# Editing a nanobody against a Nitrospirales MoaD/ThiS family protein

Target, a MoaD/ThiS family protein from Nitrospirales: MVTVLLFGQSLKDIVGASELQFEITEGTTLKSLIDAHPDPLEGLMTFLAKSEVLVTVNRKVAVIDSPIRDGDTIKLTHQTNPIFDGARWHNP

Starting binder, a 114-residue nanobody: QVQLVETGGGLVQPGGSLRLSCTASGFTVRDYNMTWYRQAPGKQRELVAVIHSEDNEANYTDSVRGRFTISRDNTKNMVYLQMNSLKPEDTAVYYCNVFGSKSWGQGTQVTVSS

The site spans a strand face of the target (Phe7, Leu54, Thr56, Lys75, Thr77, Gln79), neighboring loops, and helical residues including Lys12, Phe84 and Trp89. Numbering is sequential along each chain rather than following an antibody scheme. All structures and binding effects described here are predictions, not measurements.

Each variant is compared with the baseline, the best design so far.

## D31G+Y32R+S101Y

Predicted affinity falls with D31G+Y32R+S101Y. In the starting binder, the Asp31 backbone hydrogen-bonds to target Gln79, Tyr32 rests against target Gln79 and Phe84, and Ser101 makes only marginal contact. The variant cannot be placed reliably, and no single edit can be blamed.

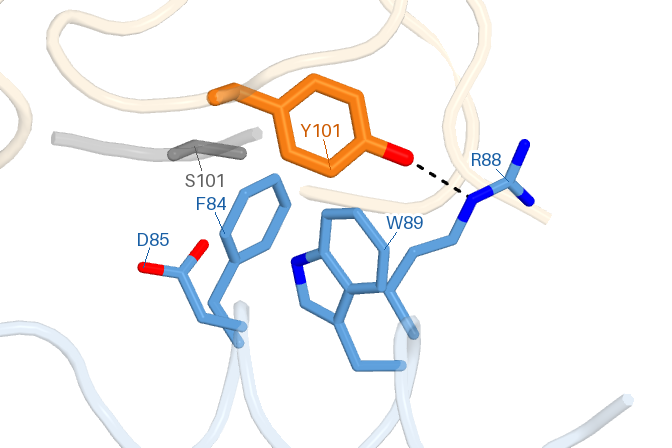
S101Y beside target Phe84, Asp85, Arg88 and Trp89, with the old side chain gray, the new one orange and target residues blue. Dashes in these pictures mark polar contacts in a single prediction; the description keeps to bonds found in a majority of the models.

## Y32E

Y32E leaves predicted binding about the same. The CDR1 glutamate keeps contact with target Phe84 and hydrogen-bonds to target Gln79 and Asn81. Binder Phe99 loses its backbone bond to that asparagine, which may offset the new bonds.

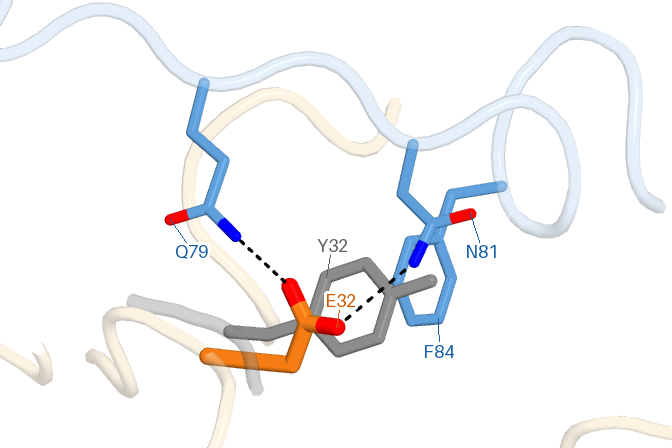
Y32E beside target Gln79, Asn81 and Phe84.

## A58G

A58G brings a predicted gain and becomes the baseline. Either residue at this CDR2 position only grazes target Arg59. Other contacts shift: binder Asn59 gains a hydrogen bond to target Thr56, while binder Glu54 loses one to target Gly8. Glycine may let the loop settle differently, but the contacts give no clear explanation.

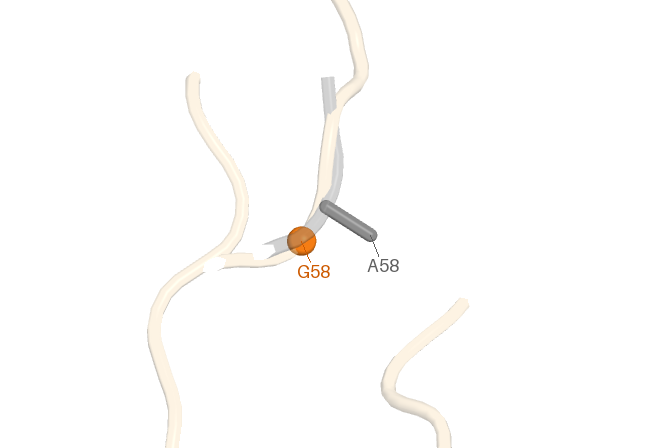
A58G, with no target residue near enough to draw.

## H52M

With H52M, predicted binding is weaker. Binder His52 lies against target Phe7, Lys75 and Thr77, hydrogen-bonding to the threonine. Methionine touches target Leu54 and Thr77 without that bond. Binder Glu54 also loses its salt bridge to target Lys12, and binder Asp55 leaves target Phe7, suggesting that methionine unsettles CDR2.

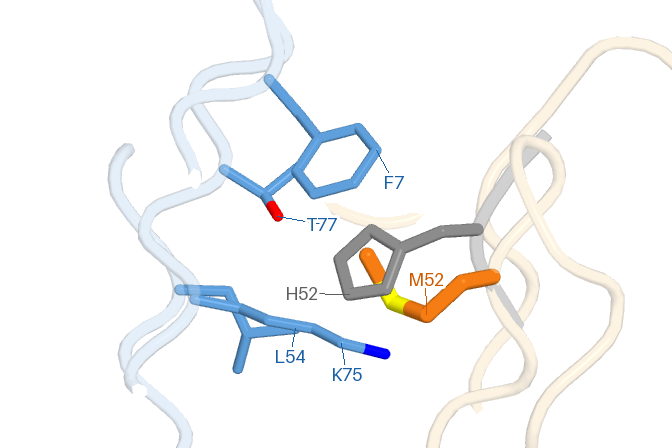
H52M among target Phe7, Leu54, Lys75 and Thr77.

## D55S

D55S causes a large predicted loss. Binder Asp55 contacts target Phe7 and forms a salt bridge with target Lys75, whereas the variant has no dependable binding geometry. Serine is neutral, so the missing charge pair is a likely cause.

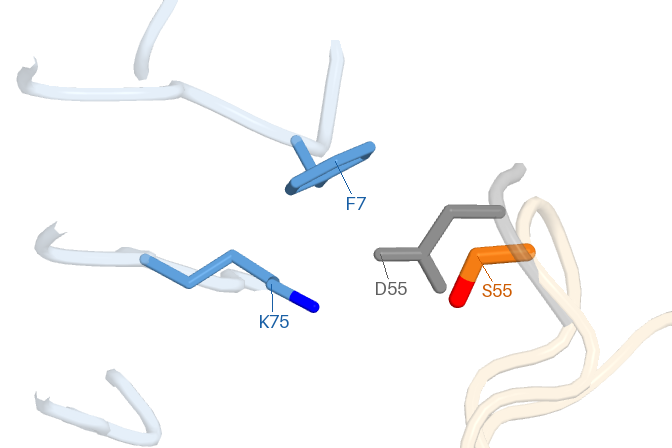
D55S beside target Phe7 and Lys75.

## N97K

Predicted affinity rises with N97K, which is carried forward. Binder Asn97 brushes target Trp89, and the lysine makes no persistent contact. The benefit seems indirect: binder Val2 gains backbone hydrogen bonds with target Arg88 and His90, and binder Glu54 regains its bond to target Gly8.

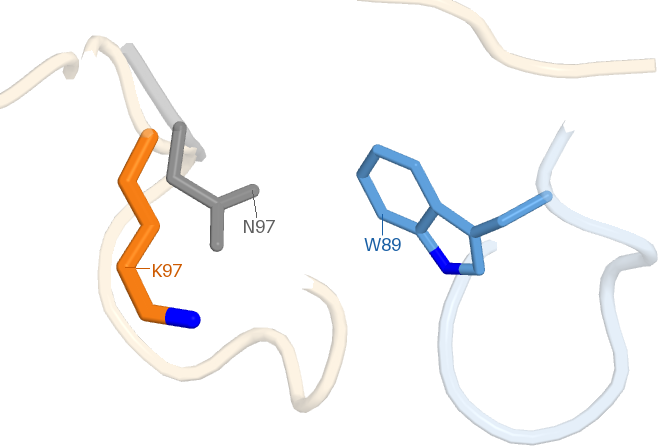
N97K near target Trp89.

## N33H+H52I+E54S

Predicted affinity falls sharply with N33H+H52I+E54S. Binder His33 keeps the backbone bond to target Gln79 but lacks asparagine's side-chain bond, and binder Ile52 cannot hydrogen-bond to target Thr77 as histidine does. Binder Ser54 still touches target Phe7 but loses the links to target Gly8 and Lys12. These polar losses plausibly matter, although the edits cannot be separated.

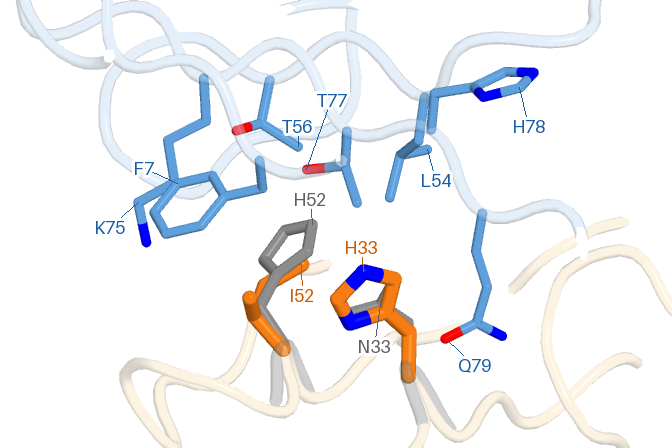
H52I and N33H with target residues including Phe7, Thr77 and Gln79.

## S103W

S103W makes little difference to predicted affinity and is not kept here. Binder Ser103 touches and hydrogen-bonds to target Trp89. Tryptophan gives up the bond while lying against target Trp89 and Asn91, apparently an even trade.

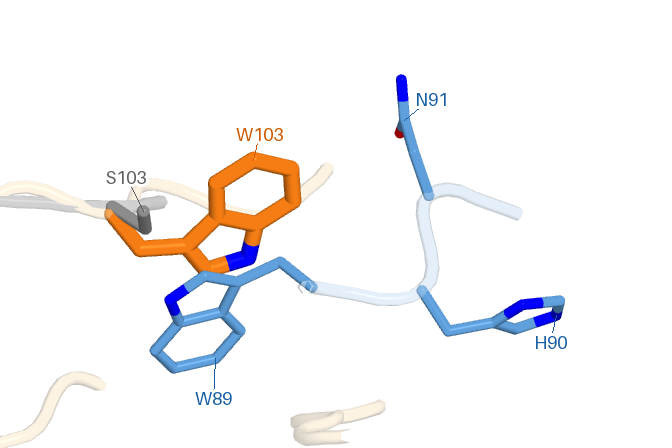
S103W beside target Trp89, His90 and Asn91.

## G58W+G100L

Predicted binding is much weaker for G58W+G100L. The binder's two glycines only skim target Arg59 and Asn81, respectively, and the variant yields no trustworthy complex. Added bulk or reduced backbone freedom at either position could be responsible.

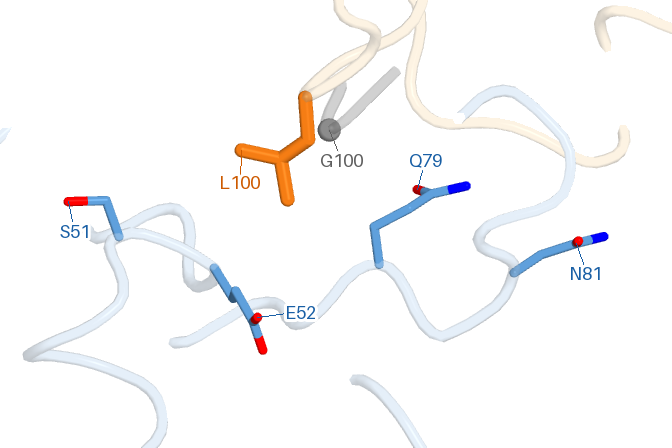
G100L near target Ser51, Glu52, Gln79 and Asn81.

## S103G

Predicted affinity holds roughly steady with S103G, and the baseline stands. Glycine loses the hydrogen bond to target Trp89 and most of the contact with it, which suggests that the serine side chain contributes little.

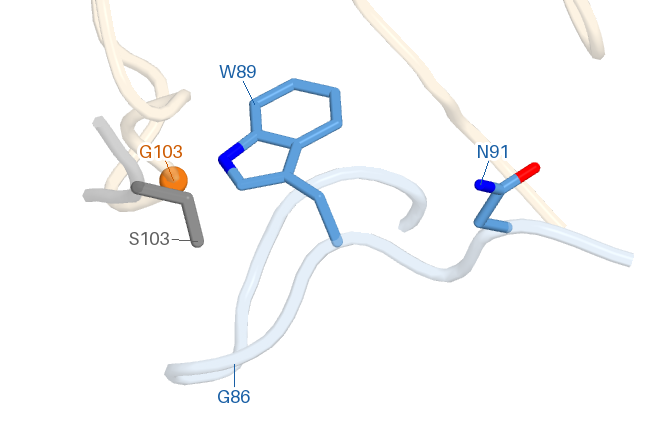
S103G near target Gly86, Trp89 and Asn91.

## E54I

E54I produces a large predicted loss. Binder Glu54 rests on target Phe7, hydrogen-bonds to the backbone of target Gly8 and pairs with target Lys12. Isoleucine can supply neither polar interaction, which may be why the variant has no reliable placement.

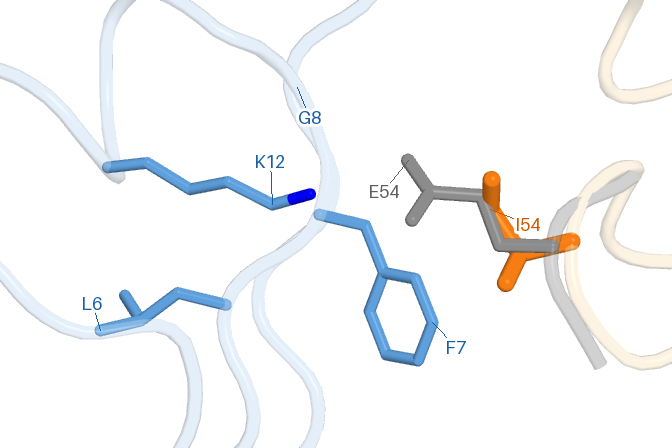
E54I beside target Leu6, Phe7, Gly8 and Lys12.

## E54V

With E54V, predicted affinity drops steeply. The binding geometry is again uncertain. Since a smaller hydrophobic residue also fails, losing the carboxylate is a likelier explanation than excess bulk, consistent with the earlier serine-containing variant.

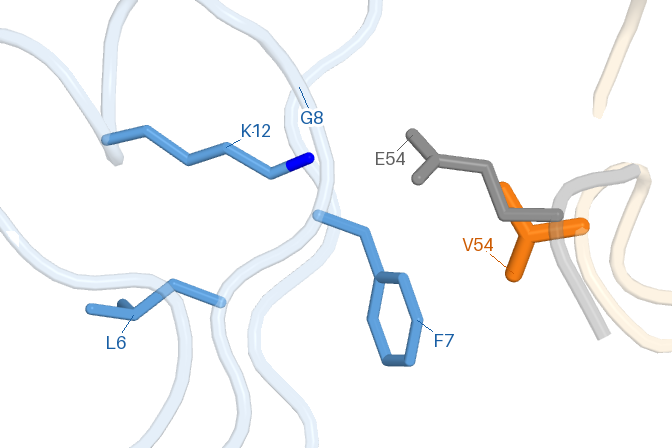
E54V beside target Leu6, Phe7, Gly8 and Lys12.

## V98L+F99L

V98L+F99L strengthens predicted binding, and both CDR3 edits enter the baseline. Binder Leu98 keeps valine's contact with target Phe84 and also reaches target Asn81. Binder Leu99 preserves the packing against target Leu54 and Thr77 and the backbone bond to target Asn81, adding another to target Gln79. The leucines may seat the backbone better, though neither is tested alone.

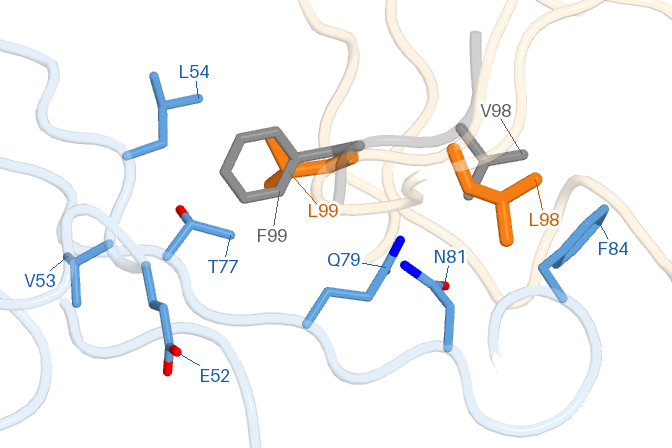
V98L and F99L with target residues including Leu54, Gln79, Asn81 and Phe84.

## H52F+G58A

A large predicted loss follows H52F+G58A. Phenylalanine cannot reproduce the histidine's hydrogen bond to target Thr77, and alanine reverses the earlier favorable edit near target Arg59. With no credible model of the complex, their shares remain unclear.

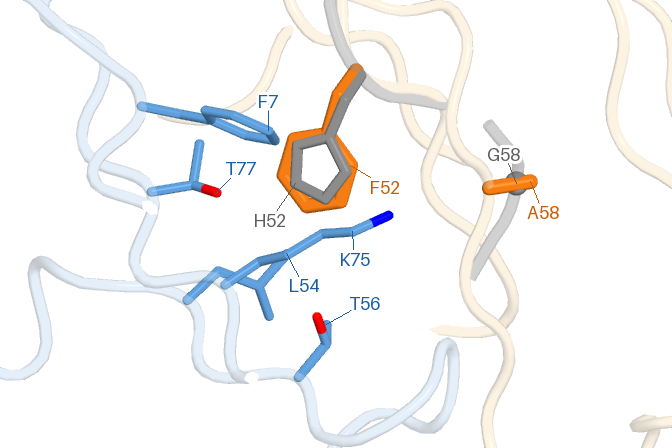
H52F and G58A, laid onto the baseline's pose, with target residues including Phe7, Lys75 and Thr77.

## F27L

F27L lowers predicted affinity. Binder Phe27 meets target Phe84, whereas leucine makes no lasting contact. Binder Tyr32 and Asn33 also lose interactions with target Gln79, so the ring may both cover the target's phenylalanine and position CDR1.

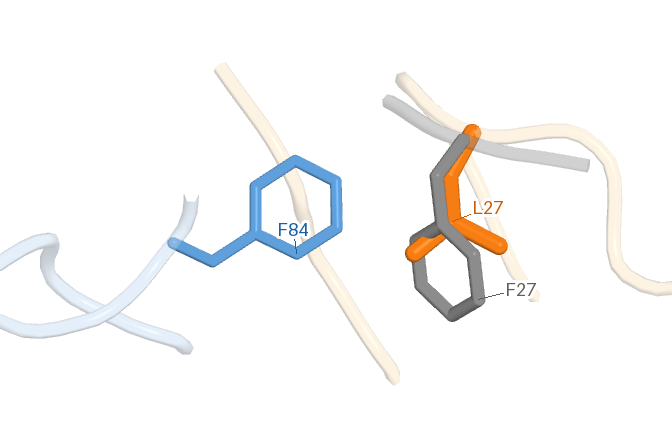
F27L beside target Phe84.

## H52I+G100N+S103W

Predicted affinity rises sharply with H52I+G100N+S103W, which becomes the baseline. Binder Ile52 keeps target Phe7 and trades the histidine's bond to target Thr77 for contact with target Lys75. Binder Asn100 hydrogen-bonds to the backbone of target Glu52, whereas glycine hardly engages the target. Binder Trp103 lies against target Trp89, replacing a serine that now only grazes target Phe84.

S103W alone is neutral on an earlier baseline, and H52I also appears in a much poorer combination, so the gain cannot be assigned to one edit. The histidine's hydrogen bond is evidently dispensable in this setting.

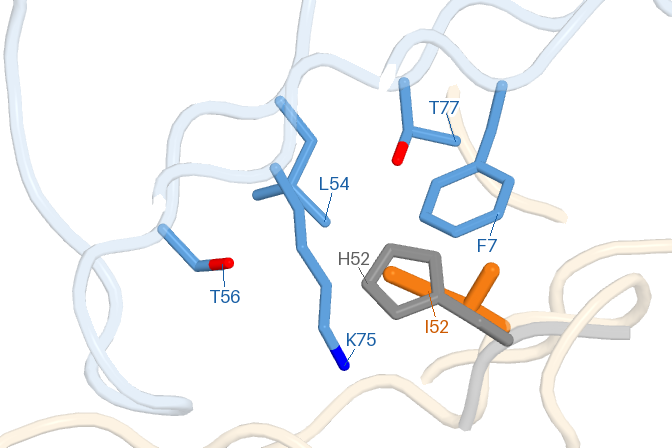
H52I among target Phe7, Leu54, Thr56, Lys75 and Thr77.

## V50T+N59T

V50T+N59T gives a predicted loss. Both threonines retain their predecessors' partners: target Leu54 for binder position 50, and target Thr56 and Arg59 for position 59. A hydroxyl beside leucine may be unfavorable, but the contacts do not settle the cause.

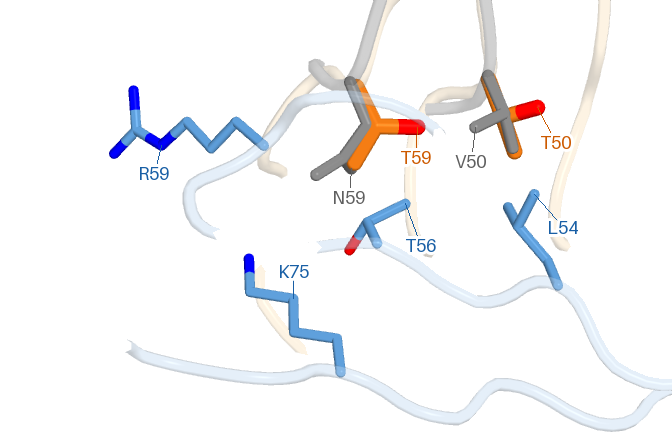
V50T and N59T beside target Leu54, Thr56, Arg59 and Lys75.

## The resulting design

The best design carries H52I+A58G+N97K+V98L+F99L+G100N+S103W. Its predicted binding is much stronger than that of the starting nanobody, and its interface is modelled with confidence.

Final sequence: QVQLVETGGGLVQPGGSLRLSCTASGFTVRDYNMTWYRQAPGKQRELVAVIISEDNEGNYTDSVRGRFTISRDNTKNMVYLQMNSLKPEDTAVYYCKLLNSKWWGQGTQVTVSS

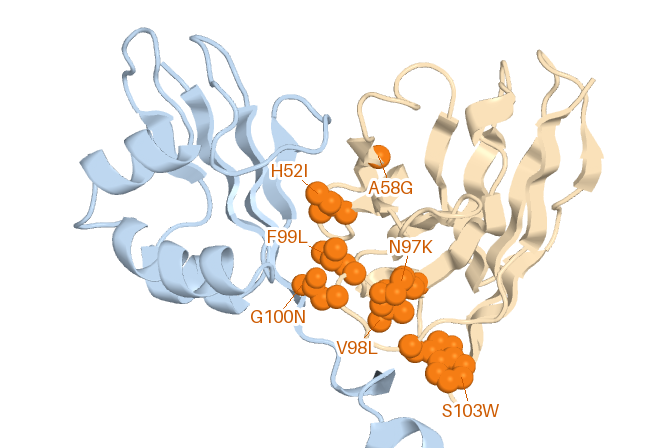
The final complex, with the target pale blue, the binder pale orange and side chains that differ from the start as orange spheres.

## What the target wants from a binder

The predictions favor an acidic CDR2 around target Phe7, with binder Glu54 paired to target Lys12 and binder Asp55 and Glu57 to target Lys75. They also favor hydrophobic cover for target Phe84 and Trp89, supplied by binder Val2, Phe27, Leu98 and Trp103, although position 103 tolerates very different sizes. Binder Asn33 and the Leu99 backbone hydrogen-bond to target Gln79, while binder Val50 and Leu99 give target Leu54 nonpolar partners.

Binder Gly58 and Lys97 are each favored despite little direct contact. Support for binder Ile52, Leu98, Leu99 and Asn100 comes only from combinations. The predictions argue against removing the charge at binder position 54 or 55, replacing the ring at 27 with leucine, putting methionine at 52, or placing threonines at both 50 and 59.